# Design review: a minibinder for citrate lyase acyl carrier protein

The surface this binder covers is a mainly helical face of citrate lyase acyl carrier protein from Spirochaetales. It mixes hydrophobic side chains with arginines, between a serine-containing loop and the target's C-terminal end.

Target sequence: MRITKTAAAGTLESSDVLITVEPASGGGLQIDIEGATAARFGKQIRAVVAETLAGFGVTDCAVRLQDKGALDCTIRARLSAALLRAGDETGSVAWEALK

Starting binder, 90 residues: NKKKKLKSKKNKKLSKKLDKKFKKYAKILSDSDGDEEVVEKAMKKFRKVYKKLKKKVKDENKEAQQLVDSFIDLMMYLFQLKLQLLRENQ

Structure prediction before any mutation:
């Protein structure tokens, strides 16, 4: 999957996460985690993000997460929706990577 | 891993139910090459599931509500995307 446009999913509500995906101008993966829990849970959140990106075969994008305490399952679902919206072609996706 | 331990037995049970439903609908979407009617029928059925899930969690903790909302958003987009792809191939 190639990321060709900016898209987002989620909200800034309690226990949610707002995730924005956009093309990476410099190549590679750029992951930025914001929010009060970023310092404490950043490693765990990065693991979920990396896992999800690998499942979609995404090697180049910028991902911004504004976390309000989302469960890992919620982060995965929101990121998946954002990637599908930002990607150029998404018909068949490895849905096993969503879990 | 203690990624986000579920805050209650209800969140854990809900997560398992959502995973099972996701796999069911993902399989339908994967297997539906060239059959727009199968996808539309599955989407109608999912809308009924969606209404039940929203009603079930409206009095639950916020984590359960956001998990259901995120699942619904993802699945509805997948149905719409699949239908768009099928229609553009005609």
């Amino acid at each position: 999957m190639r990321i060709t446009k900016t898209a987002a999913a989620g909200t800034l509500e309690s226990s949610d996460v707002l995730i924005t995906v956009e093309p990476a101008s410099g190549g590679g993966l750029q992951i930025d985690i914001e929010g009060a829990t970023a310092a404490r849970f950043g490693k765990q959140i990065r693991a979920v993000v990396a896992e999800t990106l690998a499942g979609f075969g995404v090697t180049d994008c910028a991902v911004r997460l504004q976390d309000k305490g989302a469960l890992d399952c919620t982060i995965r679902a929101r990121l998946s929706a954002a990637l599908l919206r930002a990607g150029d072609e998404t018909g068949s996706v490895a849905w096993e990577a969503l879990k | 891993n203690k990624k986000k331990k579920l805050k209650s037995k209800k969140n854990k049970k809900l997560s398992k139910k959502l995973d099972k439903k996701f796999k069911k609908y993902a399989k339908i979407l994967s297997d539906s090459d060239g059959d727009e009617e199968v996808v539309e029928k599955a989407m109608k059925k999912f809308r009924k599931v969606y209404k039940k899930l929203k009603k079930k969690v409206k009095d639950e903790n916020k984590e359960a509500q956001q998990l259901v909302d995120s699942f619904i958003d993802l699945m509805m987009y997948l149905f719409q995307l699949k239908l768009q792809l099928l229609r553009e191939n005609q």

Initially, the binder lays helix 3 along this face, and its F22, in helix 1, rests against target L98. All structures and outcomes here come from comparing computed models, not from measurement. Each design makes replacements in the incumbent, the best binder so far, and these carry forward only if the design improves on it.

## 1. Positions 4 and 67

K to R at position 4 and L to P at position 67 send predicted binding sharply down. Binder K4 has no stable partner, whereas L67 sits against target C73. No reliable complex emerges, probably because proline disrupts helix 3.

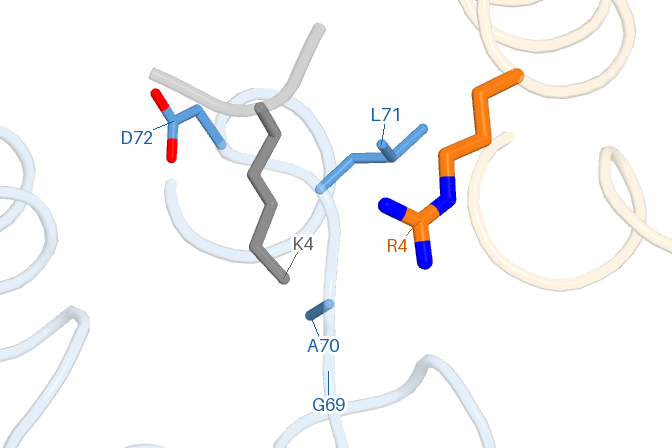
K to R at position 4, overlaid on the earlier pose, with the old side chain gray, the new orange, and target G69, A70, L71 and D72 blue. Here and below, any dashes link polar atoms that lie close in one sampled model; the text goes by what most predictions agree on, which may be fewer bonds.

## 2. Positions 4, 62 and 77

Once K to M at position 4, K to Q at 62 and Y to M at 77 are introduced, the modelled interaction weakens. Binder position 62 trades a salt bridge with target E13 for a hydrogen bond to S14, while binder M77 still meets target L84 and R85. Losing either the charge or the aromatic ring could be responsible.

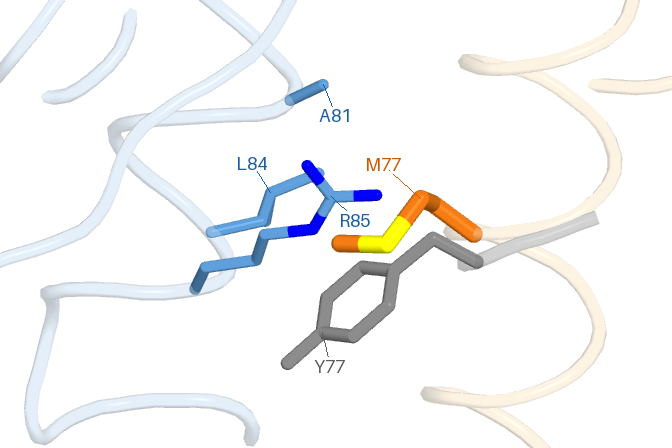
Y to M at position 77, with target A81, L84 and R85.

## 3. Positions 5, 66 and 74

The predicted outcome of K to A at position 5, Q to P at 66 and L to I at 74 is a large loss. The binder shifts, position 66 loses its hydrogen bonds to target E13 and S14, and position 74 keeps target A77 but releases S80 and A81. Proline in the interface helix is again the likeliest cause.

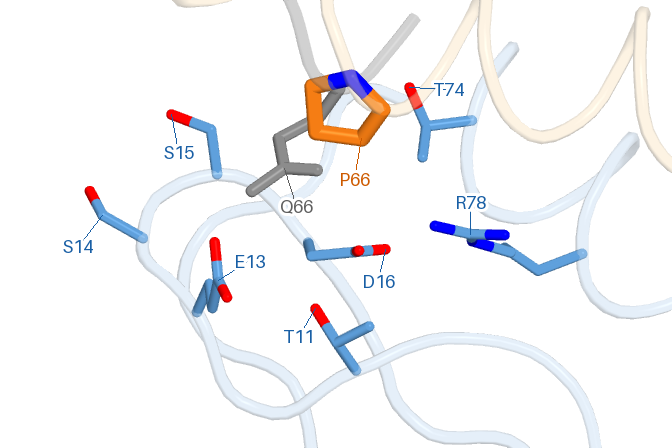
Q to P at position 66, with target E13, S14, S15 and D16.

## 4. Positions 2 and 73

With K to R at position 2 and D to N at 73, computed binding falls steeply. Binder K2 has no steady contact, but D73 forms salt bridges with target R78 and R85. Asparagine keeps the size without the charge, and the failure to dock convincingly suggests that the charge matters.

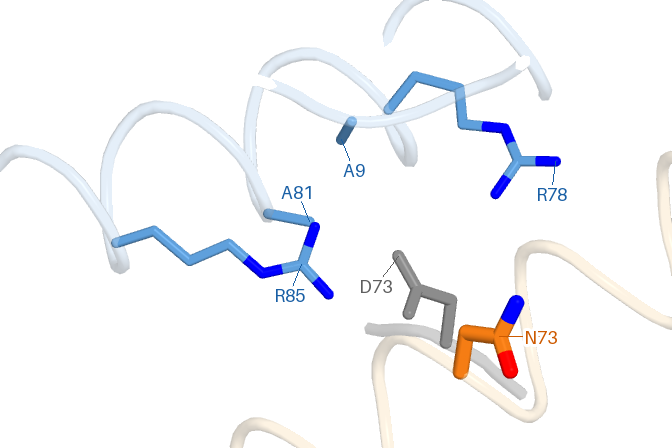
D to N at position 73, overlaid on the earlier pose, with target R78, A81 and R85.

## 5. Positions 3 and 78

After K to E at position 3 and L to K at 78, the predicted interaction weakens greatly, leaving no trustworthy pose. The incumbent's L78 lies against target L84 and W95, a hydrophobic patch where burying a charge is probably costly.

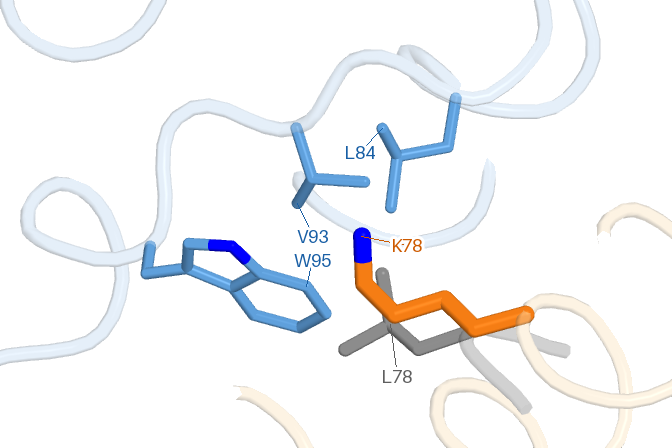
L to K at position 78, with target L84, V93 and W95.

## 6. Positions 63 and 66

The modelled result of E to Q at position 63 and Q to S at 66 is an improvement, making this the incumbent. Binder Q63 retains target S15 and L71. The shorter binder S66 gives up target E13 but hydrogen-bonds to the backbone of both S14 and S15. A closer fit to this loop may help, as may less negative charge near its acidic residues.

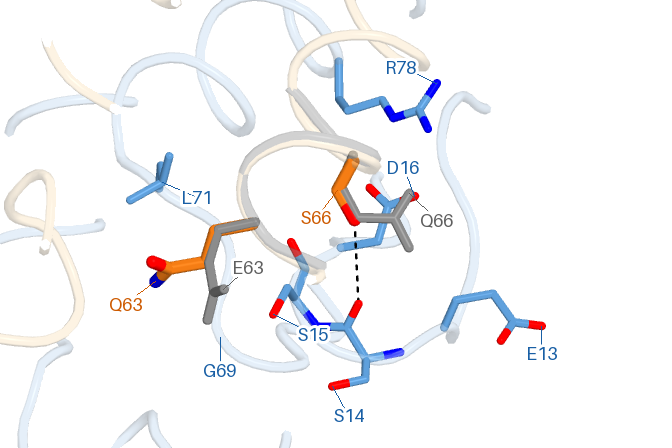
Q to S at position 66 and E to Q at 63, with target S14, S15, D16 and L71.

## 7. Positions 4 and 73

K to F at position 4 and D to Y at 73 take predicted binding far down, with no dependable pose. The replacements remove a lysine touching target D72 and the carboxylate paired with target R78 and R85. As with asparagine, the missing negative charge is the stronger suspect.

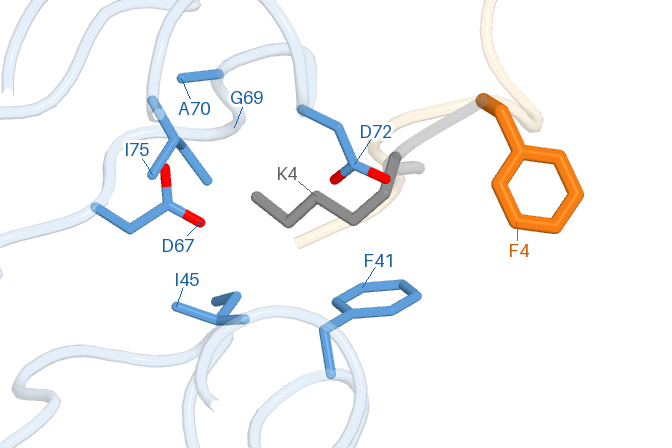
K to F at position 4, overlaid on the earlier pose, with target F41, D67 and D72.

## 8. Positions 21 and 84

Once K to H at position 21 and Q to K at 84 are made, the computed interaction strengthens, and both carry forward. Binder position 21 stays out of contact. Position 84, previously unpaired, gains a salt bridge with target E89, which plausibly explains the gain.

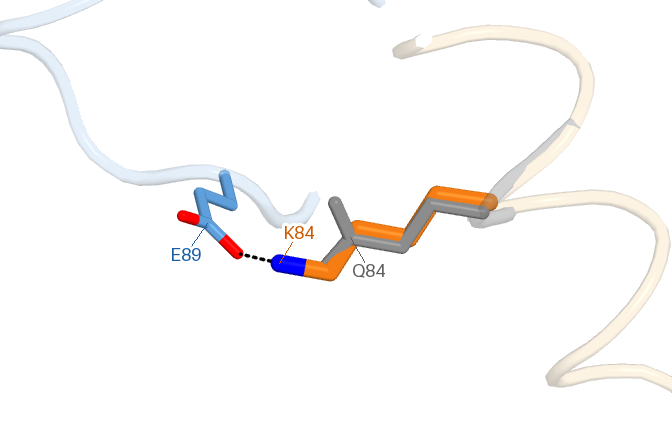
Q to K at position 84, with target E89.

## 9. Positions 74 and 78

The expected effect of L to W at position 74 and L to P at 78 is a large loss of binding. Binder W74 loses target A81, while binder P78 still meets target L84 and L98. These modest contact changes explain little, though crowding by tryptophan or helix strain from proline could contribute.

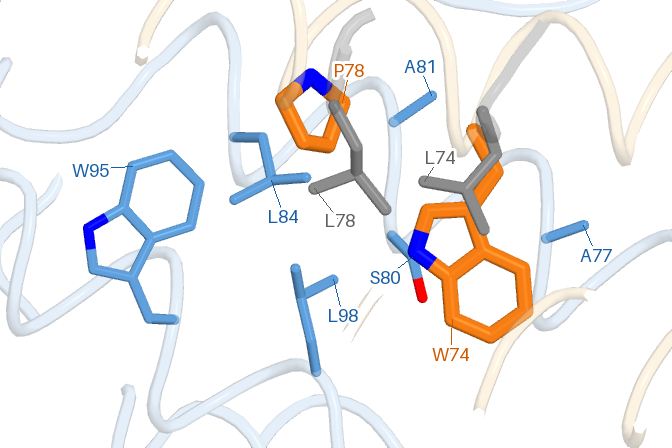
L to W at position 74 and L to P at 78, with target A77, S80, A81, L84 and L98.

## 10. Positions 3 and 4

K to R at position 3 and K to E at 4 leave predicted binding about level, so the incumbent stays. Its K4 now touches target F41 and G69, pairs with D67 and hydrogen-bonds to the A70 backbone. Glutamate loses all of this, suggesting that these contacts contribute little.

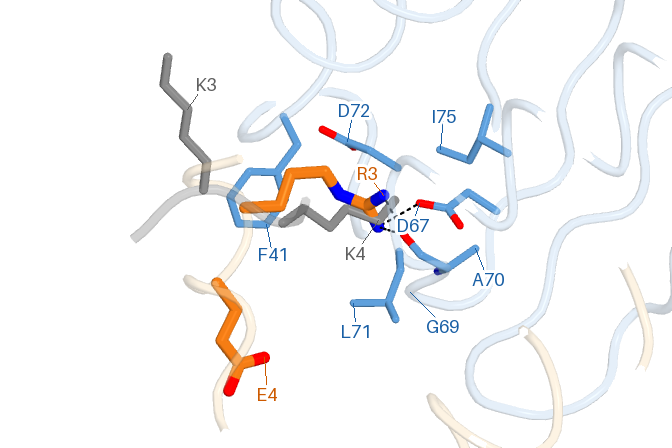
K to E at position 4 and K to R at 3, with target F41, D67, G69 and A70.

## 11. Positions 4 and 22

With K to Q at position 4 and F to L at 22 introduced, the modelled interaction persists much as before. Binder position 4 again sheds its contacts. Binder L22 still covers target L98, so an aromatic ring seems unnecessary there.

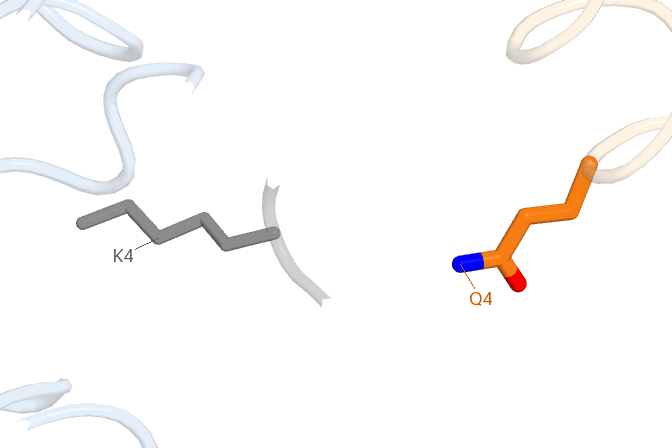
K to Q at position 4, with the old binder overlaid on the new pose and no target residue close enough to draw.

## 12. Positions 70 and 78

The predicted outcome of S to A at position 70 and L to A at 78 is an improvement, and both are kept. Binder A70 stays against target R78. Binder A78 only grazes the hydrophobic patch, while binder L81 gains target W95. Alanine may stabilize the helix or let it settle closer.

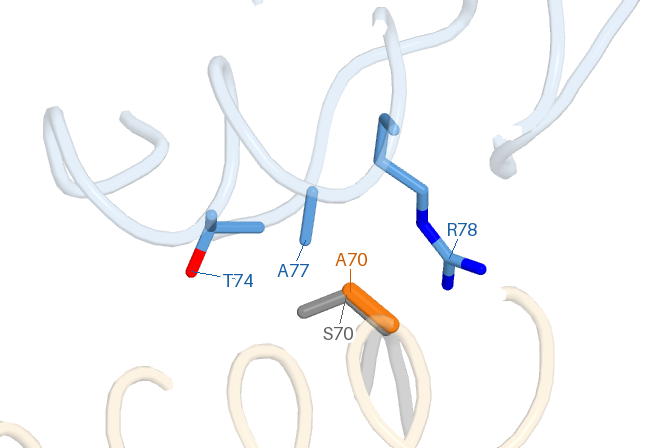
S to A at position 70, with target T74, A77 and R78.

## 13. Positions 22, 30 and 70

F to T at position 22, S to K at 30 and A to V at 70 lower computed binding. Binder T22 retains target L98, and binder K30 reaches target E96. Position 70 moves from target R78 to T74, and binder Q63 and S66 lose target S15, suggesting that branched valine props the helix away from the loop.

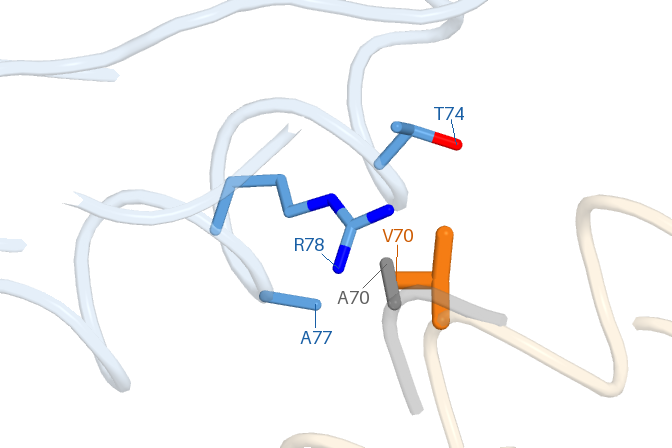
A to V at position 70, with target T74, A77 and R78.

## 14. Positions 6 and 77

After L to R at position 6 and Y to T at 77, the predicted interaction is essentially unaltered. Binder R6 merely brushes target L71. Binder T77 keeps target L84 and hydrogen-bonds to R85, perhaps compensating for the lost ring.

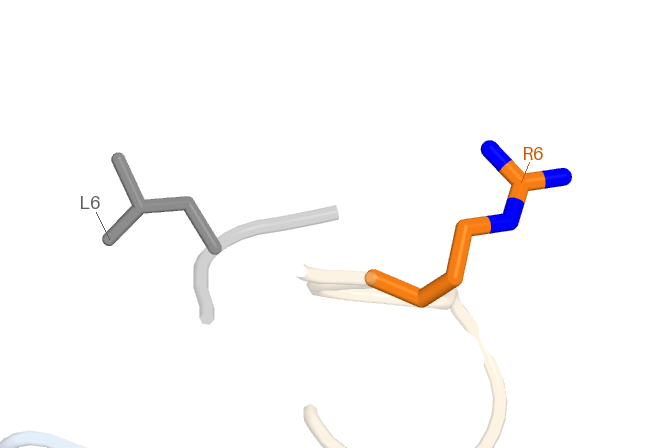
L to R at position 6, with the old binder overlaid on the new pose and no target residue within drawing range.

## 15. Positions 6, 66 and 70

The modelled result of L to T at position 6, S to Y at 66 and A to V at 70 is a large loss. Binder Y66 reaches target E13 but forfeits the backbone hydrogen bonds to S14 and S15, and binder L67 leaves target C73. Added bulk on successive helical turns probably prevents close approach.

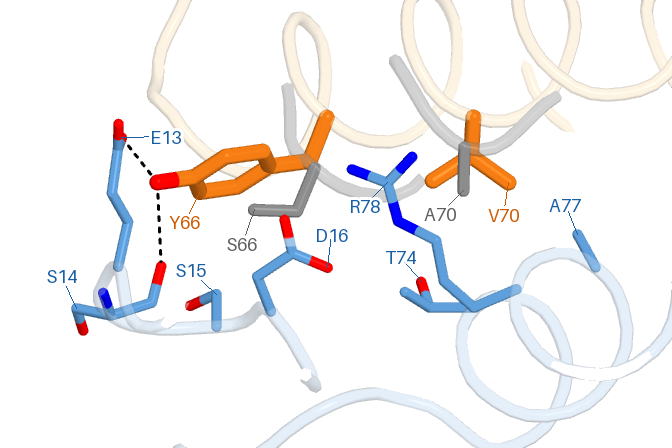
S to Y at position 66 and A to V at 70, with target E13, S14, S15, A77 and R78.

## 16. Positions 8, 30 and 50

S to A at position 8, S to K at 30 and Y to E at 50 raise predicted binding, giving a new incumbent. Binder positions 8 and 50 make no steady contact. Binder K30 lies against target W95, which serine only skims, and binder Q63 gains a hydrogen bond to the target's G69 backbone. Lysine's reach may help, but it also appears in the weaker design 13 and is never tested alone.

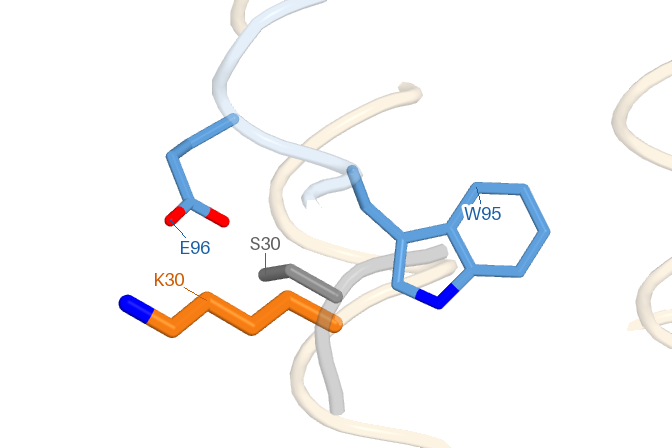
S to K at position 30, with target W95 and E96.

## 17. Positions 22, 62 and 88

Once F to T at position 22, K to P at 62 and E to K at 88 are introduced, the computed interaction holds roughly steady. Binder T22 keeps target L98 and K99, and the other two positions make only glancing contact. Proline is probably tolerated because it sits near the start of helix 3.

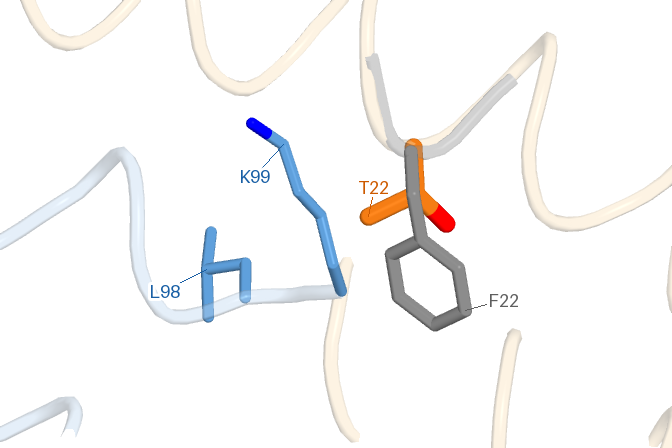
F to T at position 22, with target L98 and K99.

## 18. Positions 59 and 67

The predicted outcome of D to K at position 59 and L to M at 67 is little change. Binder position 59 lies in a loop without target contact, and binder M67 preserves the hydrophobic contact with target C73. Binder Q63 loses its bond to target G69 without evident cost.

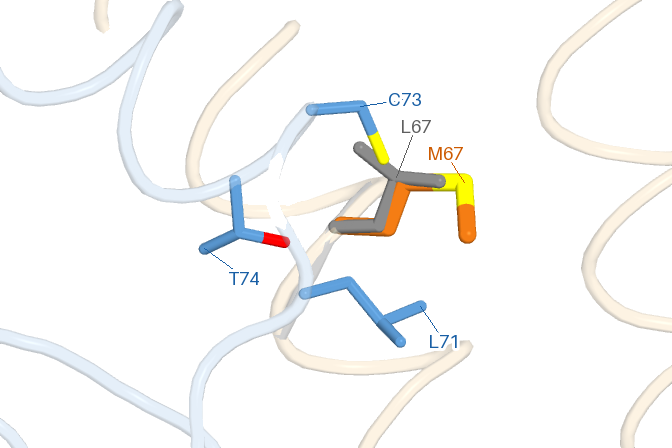
L to M at position 67, with target L71, C73 and T74.

## 19. Positions 85 and 88

L to I at position 85 and E to K at 88 leave expected binding about flat. Binder positions 81 and 85 lose their packing against target E89, which the new lysine only brushes. This edge appears permissive.

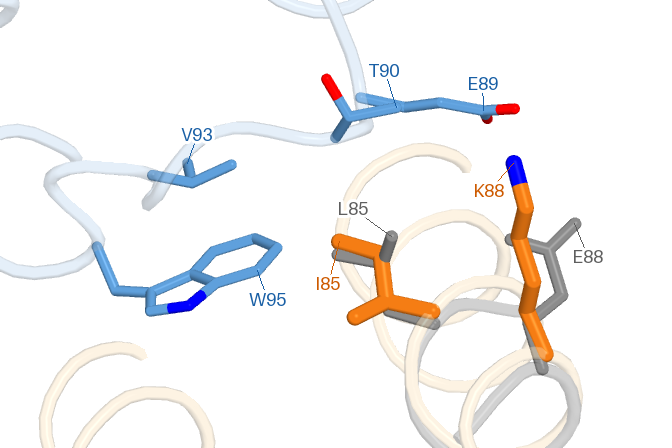
L to I at position 85 and E to K at 88, with target E89, T90, V93 and W95.

## What the target wants

Design 16 is the best overall and is predicted to bind far better than the start. It combines the replacements from designs 6, 8, 12 and 16.

Final sequence: NKKKKLKAKKNKKLSKKLDKHFKKYAKILKDSDGDEEVVEKAMKKFRKVEKKLKKKVKDENKQAQSLVDAFIDLMMYAFQLKLKLLRENQ

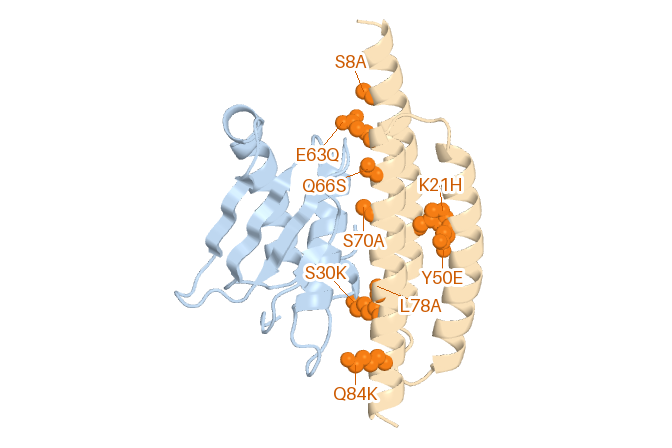
The final complex, with the target pale blue, the binder pale orange and side chains that differ from the start as orange spheres.

The predictions favor an unbroken helix 3 with aspartate at binder position 73, facing target R78 and R85. They favor small side chains nearby: serine at 66 for the backbone of the target's loop, and alanine at 70 against target R78. Glutamine at 63 covers target S15 and L71. Leucine or methionine at 67 suits target C73, leucine at 74 fits target A77, S80 and A81, and tyrosine or threonine at 77 serves target L84 and R85.

At the target's C-terminal end, the favored binder surrounds W95 with its own L29, K30, L81 and K82, and has alanine at 78. Binder K84 accompanies a gain, although its salt bridge is not among the final contacts. Binder positions 4, 22 and 88 appear tolerant.

Because replacements come in groups, these preferences remain inferences. The predictions argue against proline within the body of helix 3, losing the negative charge at 73, lysine at 78, and added bulk at 66, 70 or 74.